Scientist: The target is EthD, an ethyl tert-butyl ether degradation protein from Actinomycetes: MAQPTPDGRALVVNMFRMRPGIPPDRFAEFSATVDQPLCLAHSDIVTRFDAFRVAGPTGEAVGADIVEVMELSDWNAWVRVRDHHPSLRPVMSGFDELVDPASVRSSFVVPILRGQ

The starting binder is: SKNKIKVEFPYKDKDGKEKTFSLELDKKDEVDDIILKVVKSLYKAAGGDKKLLYKLVAKALNILFGSDEDGEEKEEKKGAKLIEYYDERIAANN

Structure prediction before any mutation:
Amino acid sequence: MAQPTPDGRALVVNMFRMRPGIPPDRFAEFSATVDQPLCLAHSDIVTRFDAFRVAGPTGEAVGADIVEVMELSDWNAWVRVRDHHPSLRPVMSGFDELVDPASVRSSFVVPILRGQ
Amino acid sequence: SKNKIKVEFPYKDKDGKEKTFSLELDKKDEVDDIILKVVKSLYKAAGGDKKLLYKLVAKALNILFGSDEDGEEKEEKKGAKLIEYYDERIAANN
């Protein structure tokens, strides 16, 4: 993921499955109580963080249990905070505990009909 | 106790009532555990108000990891010894 906009802003979609035997409810709790609060506390960088459970039969077609959308004011600043700030270590640890690492797909996205 | 640190600040709860958040932490605990304890305690204080929760977490993280003053004096005055403990390793390794 090395293609942010020229001004550093990024919109990222993450998709992933739980590890075998872990129900998506465990991730929902983690997301609401750890992941979102800690990431959004860096509010000068993380301007949006939404998480969604993939509904019913569409999860099999998509290969994902969870979809996340993150909006970031500065991708490089986010990478530094994500990788180095101690407040996000519980986020990384919890993610690793719950999520099948082979299932993770991440993409930079660009809005359709984006304003100028 | 001299081995304790405290995260303490005033706030308004979701109903607009004035409250004080106060949580005593042990300097010897792992940083990850301290952060989780703080976030989970603030989750309860926020009472389901997500915007309030994010504001409170940001306040708490600033107390634990932020700077009151620029430069070197912050390290001598600030009681956030956990940050100094991670300083070199976080910047270099992760």

Colleague: Every structure and binding effect here comes from computation, not measurement.

Scientist: The first variant puts p.Ala58Gly and p.Phe65Tyr in the binder's second helix and p.Ile90Val in its third. The starting design has no reliable placement on the target, so the old residues have no assignable contacts. Does the binder now attach better?

Colleague: No, it is predicted to attach less well, and still finds no definite position. Glycine may loosen the helix, but its effect can't be separated from the others. The starting design remains the parent sequence.

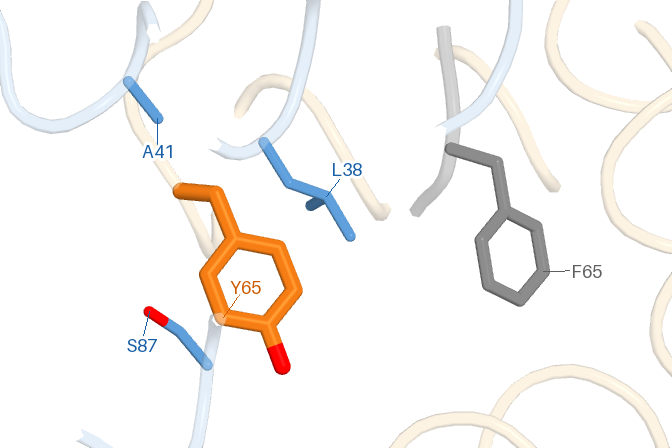
Binder p.Phe65Tyr, with the old side chain gray, the new one orange, and target Leu38, Ala41 and Ser87 blue. These views use one predicted model apiece and draw its polar contacts as dashes; the description keeps to bonds found in a majority of the models.

Scientist: Next come p.Tyr43Thr in the binder's first helix, and p.Val57Tyr and p.Ala58Leu in its second, again with no known partners. Are they likely to strengthen binding?

Colleague: No, they probably weaken it, according to the prediction. The binder's placement stays uncertain, so there are no contacts to explain why.

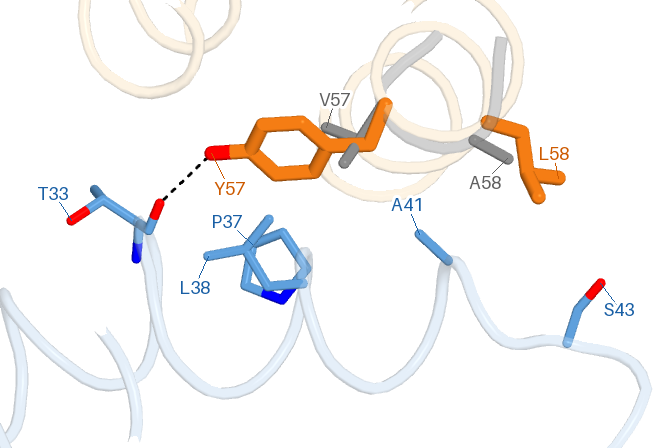
Binder p.Val57Tyr and p.Ala58Leu, with target Thr33, Pro37, Leu38 and Ala41.

Scientist: Would a variant with p.Ala58Trp alone outcompete the parent sequence for the target?

Colleague: No, it is predicted to lose, still without a trustworthy placement. Tryptophan may be too bulky for binder position 58, though that is conjecture.

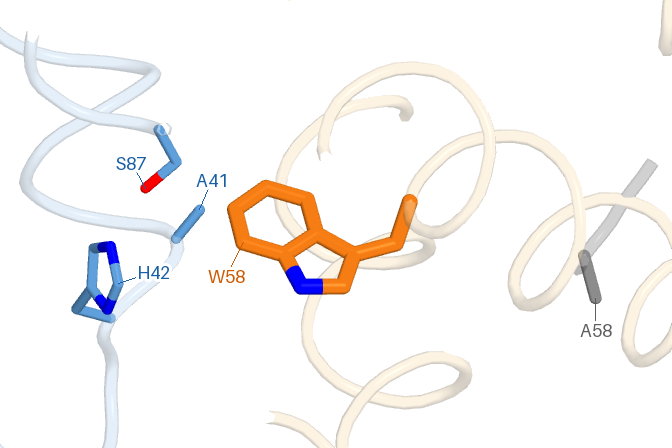
Binder p.Ala58Trp, with target Ala41, His42 and Ser87.

Scientist: Should I expect p.Tyr43Ser, p.Tyr54Leu and p.Phe65Tyr to boost binding? All replace aromatic binder residues whose partners are unknown.

Colleague: No, expect little change in predicted binding. No convincing interface emerges to interpret, and the parent sequence stays.

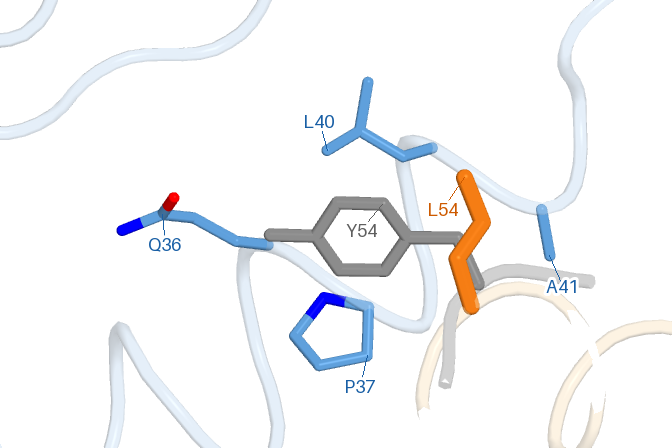
Binder p.Tyr54Leu, with target Gln36, Pro37, Leu40 and Ala41.

Scientist: Binder Tyr43 still has no established contact. Can you say whether the binder attaches better after p.Tyr43Met alone?

Colleague: Yes, it is predicted to attach better. It now takes a credible position, with its Met43 against target Thr33. A slender, flexible, nonpolar side chain may fit beside threonine's methyl group more easily than a rigid ring does. This variant becomes the parent sequence.

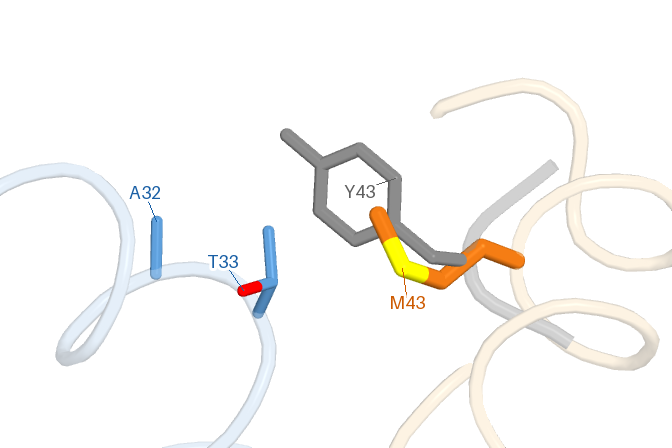
Binder p.Tyr43Met, with target Ala32 and Thr33.

Scientist: In that design, binder Phe65 rests on target His85, Pro86 and Ser87, while binder Tyr86 and Ile90 make no lasting contact. Are p.Phe65Tyr, p.Tyr86Lys and p.Ile90Val likely to strengthen binding?

Colleague: No, they are predicted to be roughly neutral, although the binder shifts. Its Tyr65 keeps target His85 and Pro86 but loses Ser87, and its Lys86 finds no steady partner. Binder Val90 meets target Val12, Trp75, Ser106 and Phe108, with a backbone hydrogen bond to Ser106. Binder Ile35, Tyr85 and Glu88 also gain target Pro86, Ser93 and Val104, respectively. Added contacts need not mean a better design, and these replacements aren't kept.

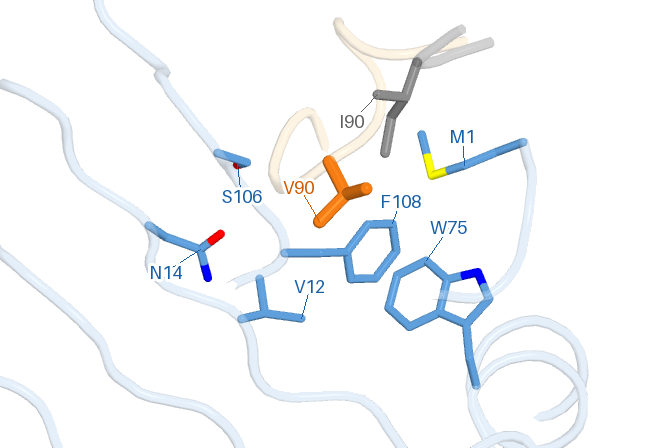
Binder p.Ile90Val, with target Val12, Trp75, Ser106 and Phe108.

Scientist: Back to binder Met43, which lies against target Thr33. Would the p.Met43Leu variant outcompete the parent sequence?

Colleague: No, the prediction is that it would lose. Leucine still reaches target Thr33, but the binder moves. Being nonpolar seems insufficient here, and methionine's longer, unbranched shape may matter too.

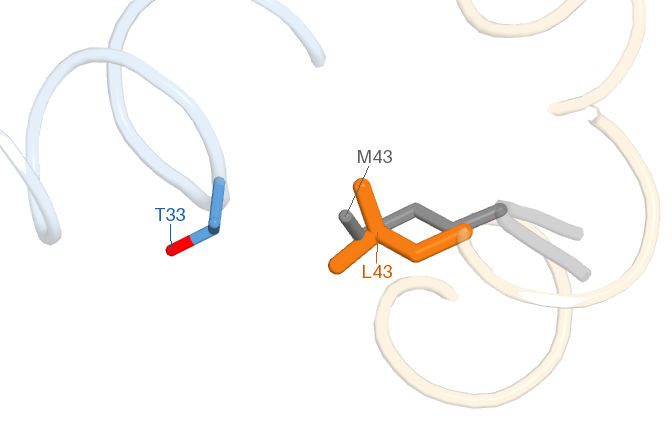
Binder p.Met43Leu, with target Thr33.

Scientist: Asp87, in the binder's third helix, has no consistent target contact. Should I expect p.Asp87Phe to boost binding?

Colleague: No, expect a decline in computed binding, and the binder's placement becomes uncertain. No direct contact of the aspartate accounts for that.

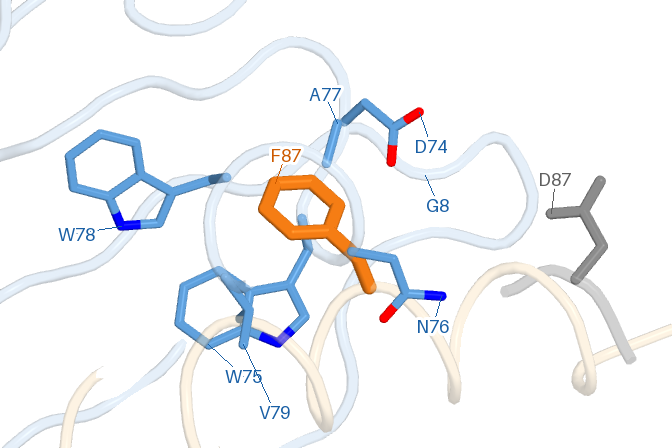
Binder p.Asp87Phe overlaid on the parent's position, with target Asp74, Trp75 and Trp78.

Scientist: Now take p.Met43Lys, p.Ile83Val and p.Ile90Val. The methionine touches target Thr33, while neither isoleucine has a steady partner. Does the binder attach better?

Colleague: No, it is predicted to attach far less well, with no dependable placement. A charge at binder position 43 may spoil the nonpolar fit, but the two valines could contribute.

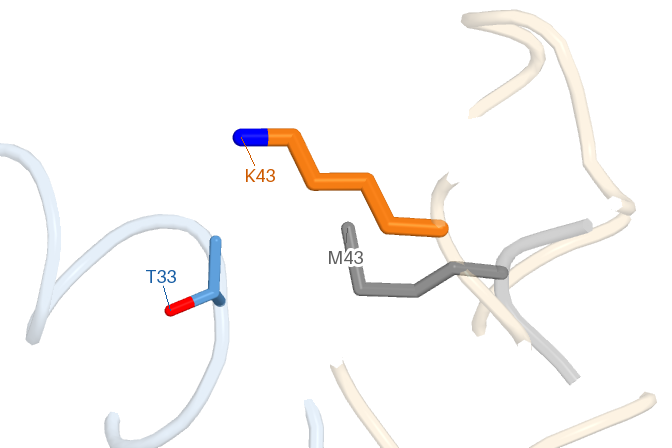
Binder p.Met43Lys, with target Thr33.

Scientist: Are p.Leu82Ala, p.Ile83Val and p.Ile90Met likely to strengthen binding? All sit in the binder's third helix, without stable target contacts.

Colleague: No, they are probably neutral, going by the prediction. The binder shifts and its Met90 just grazes target Ser106, while the other two stay unengaged. These positions seem to add little to the interface, and the parent sequence is unchanged.

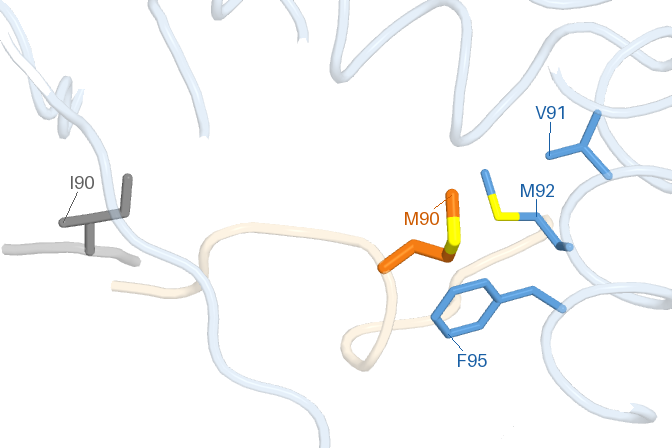
Binder p.Ile90Met, with target Val91, Met92 and Phe95.

Scientist: Next are p.Glu73Pro and p.Glu76Tyr in a binder loop, with p.Ile83Ala in the third helix. None of the old residues touches the target consistently. Would this variant outcompete the parent sequence?

Colleague: Yes, it is predicted to win by a wide margin. The binder repositions, with its Pro73 against target His85 and Pro86, and its Tyr76 against that same Pro86. Binder Glu75 now lies against target His84 and hydrogen-bonds to it, while binder Phe65 gives up target Ser87. Rings plausibly suit this histidine and proline surface better than glutamates do, and proline may stiffen the loop. No single replacement can take the credit, and all three join the parent sequence.

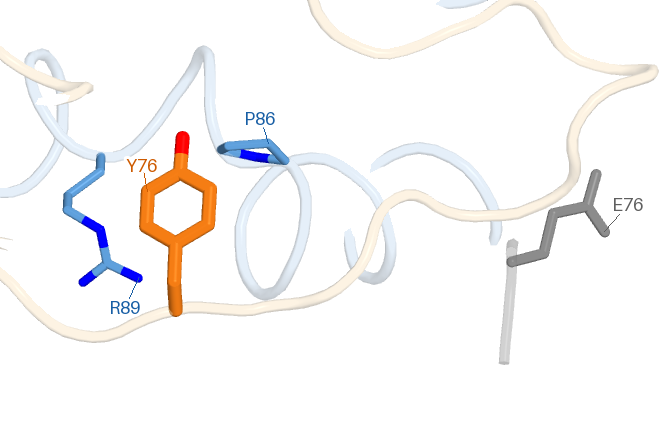
Binder p.Glu76Tyr, with target Pro86 and Arg89.

Scientist: Leu36, in the binder's first helix, nestles against target Val34 and Pro90. Should I expect p.Leu36Arg to boost binding?

Colleague: No, expect a steep decline in predicted binding. Arginine keeps target Pro90 but loses Val34. Farther off, binder Pro73 loses target Pro86, and binder Glu75 loses its hydrogen bond to target His84. A charge on this nonpolar patch probably disturbs the wider fit.

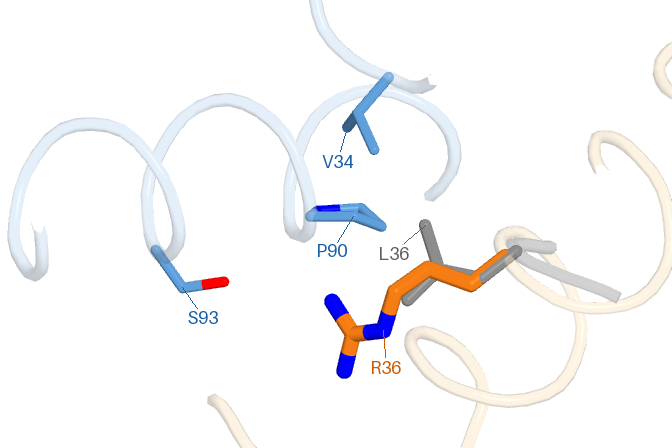
Binder p.Leu36Arg, with target Val34, Pro90 and Ser93.

Scientist: Does the binder attach better after p.Met43Arg, p.Pro73Asn and p.Tyr76Val? The methionine meets target Thr33, and the two loop residues together cover target His85 and Pro86.

Colleague: No, its modelled attachment is far poorer, and it no longer has a clear position. Two separate patches change at once, so the cause could be the new charge, the missing rings, or both.

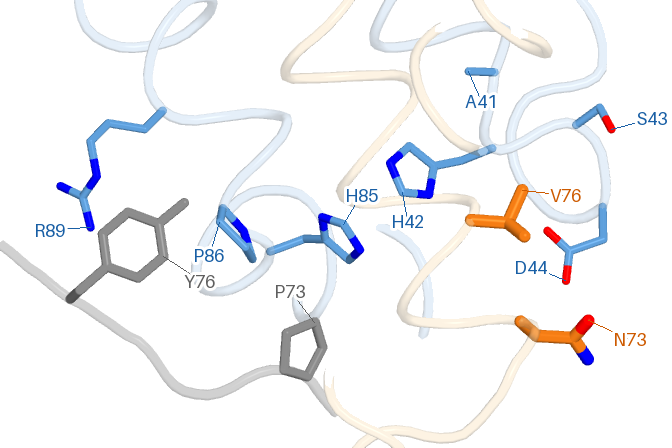
Binder p.Tyr76Val and p.Pro73Asn overlaid on the parent's position, with target His85, Pro86 and Arg89.

Scientist: Binder Leu53 touches target Pro37, binder Glu75 hydrogen-bonds to target His84, and binder Lys77 brushes target Arg89. Are p.Leu53Met, p.Glu75Ser and p.Lys77Ala likely to strengthen binding?

Colleague: No, they are predicted to weaken it greatly. The methionine and alanine keep their predecessors' contacts, but serine only skims target His84, without the hydrogen bond, and binder Phe65 loses target His85. Serine's short reach is a plausible cause, though this variant doesn't isolate it.

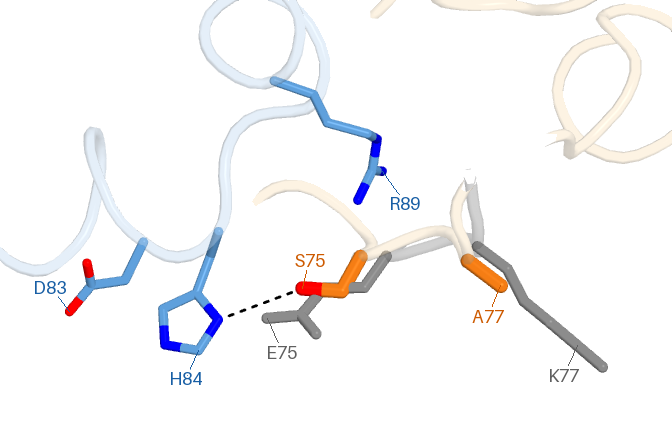
Binder p.Glu75Ser and p.Lys77Ala, with target Asp83, His84 and Arg89.

Scientist: Val39, in the binder's first helix, sits against target Pro37 and Leu38. Would the p.Val39His variant outcompete the parent sequence?

Colleague: No, it is predicted to lose heavily, and it can't be placed reliably. Histidine is probably too large or too polar for a nonpolar spot that accommodates valine.

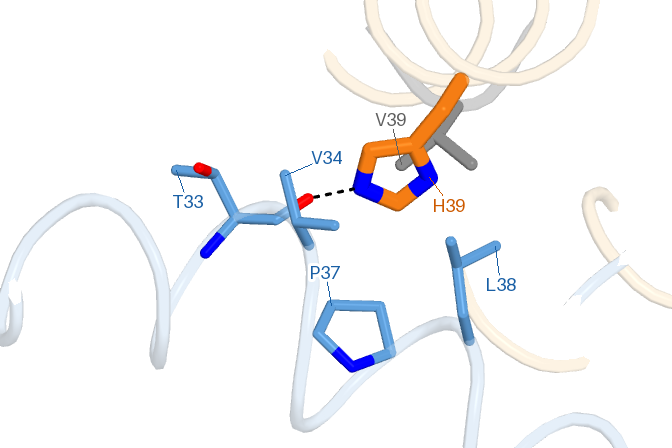
Binder p.Val39His, with target Thr33, Val34, Pro37 and Leu38.

Scientist: Should I expect a boost from p.Ile35Ala, p.Leu53Phe and p.Glu75Leu? Binder Ile35 spans target Leu38, Ser87 and Pro90, while the other two meet target Pro37 and His84, respectively.

Colleague: No, expect a large drop in computed binding, with no settled interface. Alanine may leave a cavity, phenylalanine may crowd its neighbours, and leucine's side chain cannot hydrogen-bond. Their separate shares are unknown.

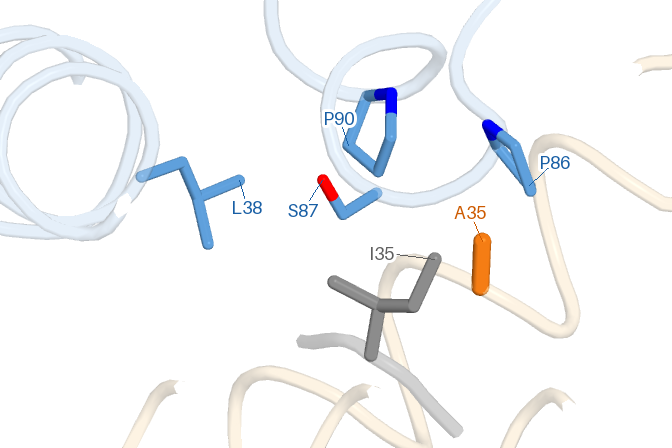
Binder p.Ile35Ala, with target Leu38, Pro86, Ser87 and Pro90.

Scientist: Leu61, in the binder's second helix, touches target Leu38 and Ser87. Does the binder attach better after p.Leu61Val?

Colleague: No, it is predicted to attach much less well. Valine retains target Ser87 but no longer reaches Leu38. Binder Phe65 regains target Ser87, while binder Glu75 stops packing against target His84. Leucine's extra length seems necessary to bridge the two stretches of target.

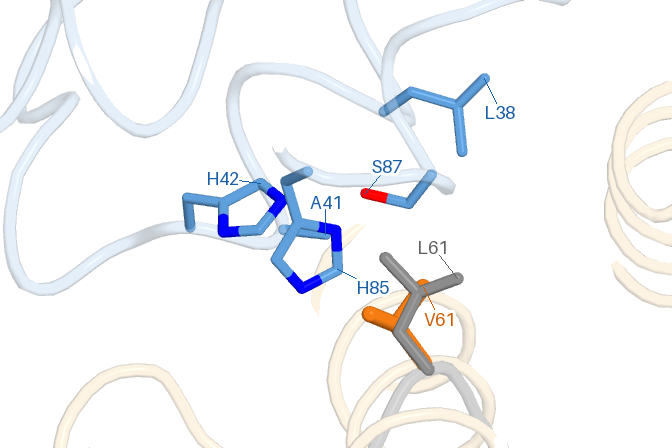
Binder p.Leu61Val, with target Leu38, Ala41, His85 and Ser87.

Scientist: Are p.Met43Arg, p.Pro73Asn and p.Tyr76Glu likely to strengthen binding? Between them, the old residues contact target Thr33, His85 and Pro86.

Colleague: No, predicted binding weakens sharply, and the placement becomes unreliable. Glutamate could in principle pair with target Arg89, but nothing supports that here. With either valine or glutamate at binder position 76 the combination fares badly, so the two shared replacements may be responsible.

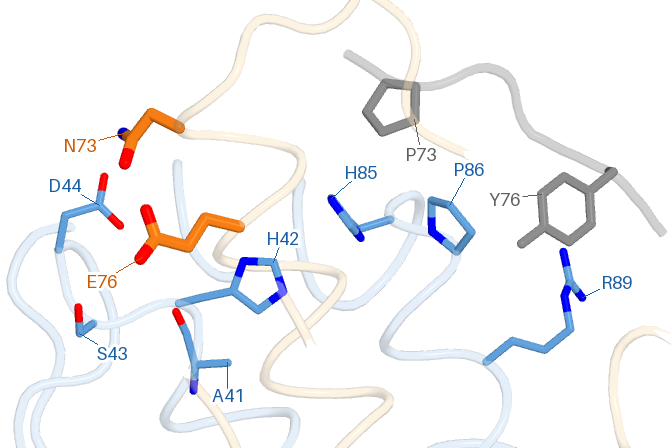
Binder p.Tyr76Glu and p.Pro73Asn overlaid on the parent's position, with target Asp44, His85, Pro86 and Arg89.

Scientist: Which design comes out best overall?

Colleague: The one carrying p.Tyr43Met, p.Glu73Pro, p.Glu76Tyr and p.Ile83Ala. It has a confidently modelled interface and is predicted to bind far better than the start. Its sequence is: SKNKIKVEFPYKDKDGKEKTFSLELDKKDEVDDIILKVVKSLMKAAGGDKKLLYKLVAKALNILFGSDEDGEPKEYKKGAKLAEYYDERIAANN

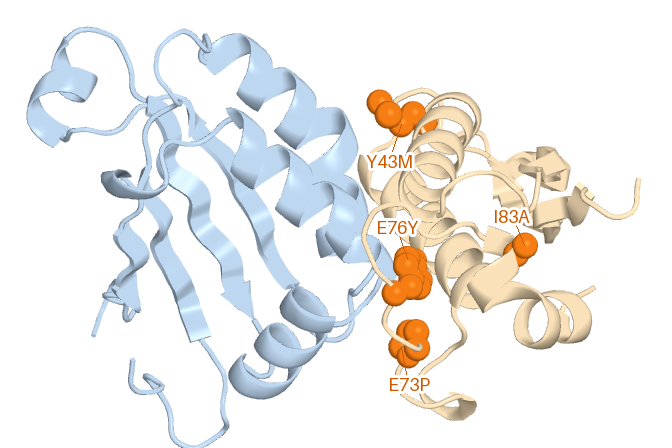
The whole final complex, with the target pale blue, the binder pale orange, and side chains that differ from the start as orange spheres.

Scientist: So what does this target want from a binder?

Colleague: The predictions favor closely fitted nonpolar side chains across two largely helical stretches of the target, Thr33 to Ala41 and His84 to Pro90. Single replacements give the clearest evidence: the binder does best with nonpolar Leu36, compact Val39, flexible Met43 and the full reach of Leu61. Binder Ile35, Leu53, Tyr54, Val57, Ala58 and Phe65 complete that face, and binder Asp32 forms a salt bridge with target Arg89.

In the binder's loop, they favor the rings of Pro73 and Tyr76 around target Pro86, with binder Glu75 hydrogen-bonding to target His84, although that evidence comes from combined replacements. Binder Asp68 lies near the like-charged target Asp44, a possible liability that no variant tests.

They argue against charged or bulky polar groups on the nonpolar face, shortening the side chains that bridge the two stretches, and stripping the loop of its contacts. Changes confined to the binder's third helix bring no predicted gain.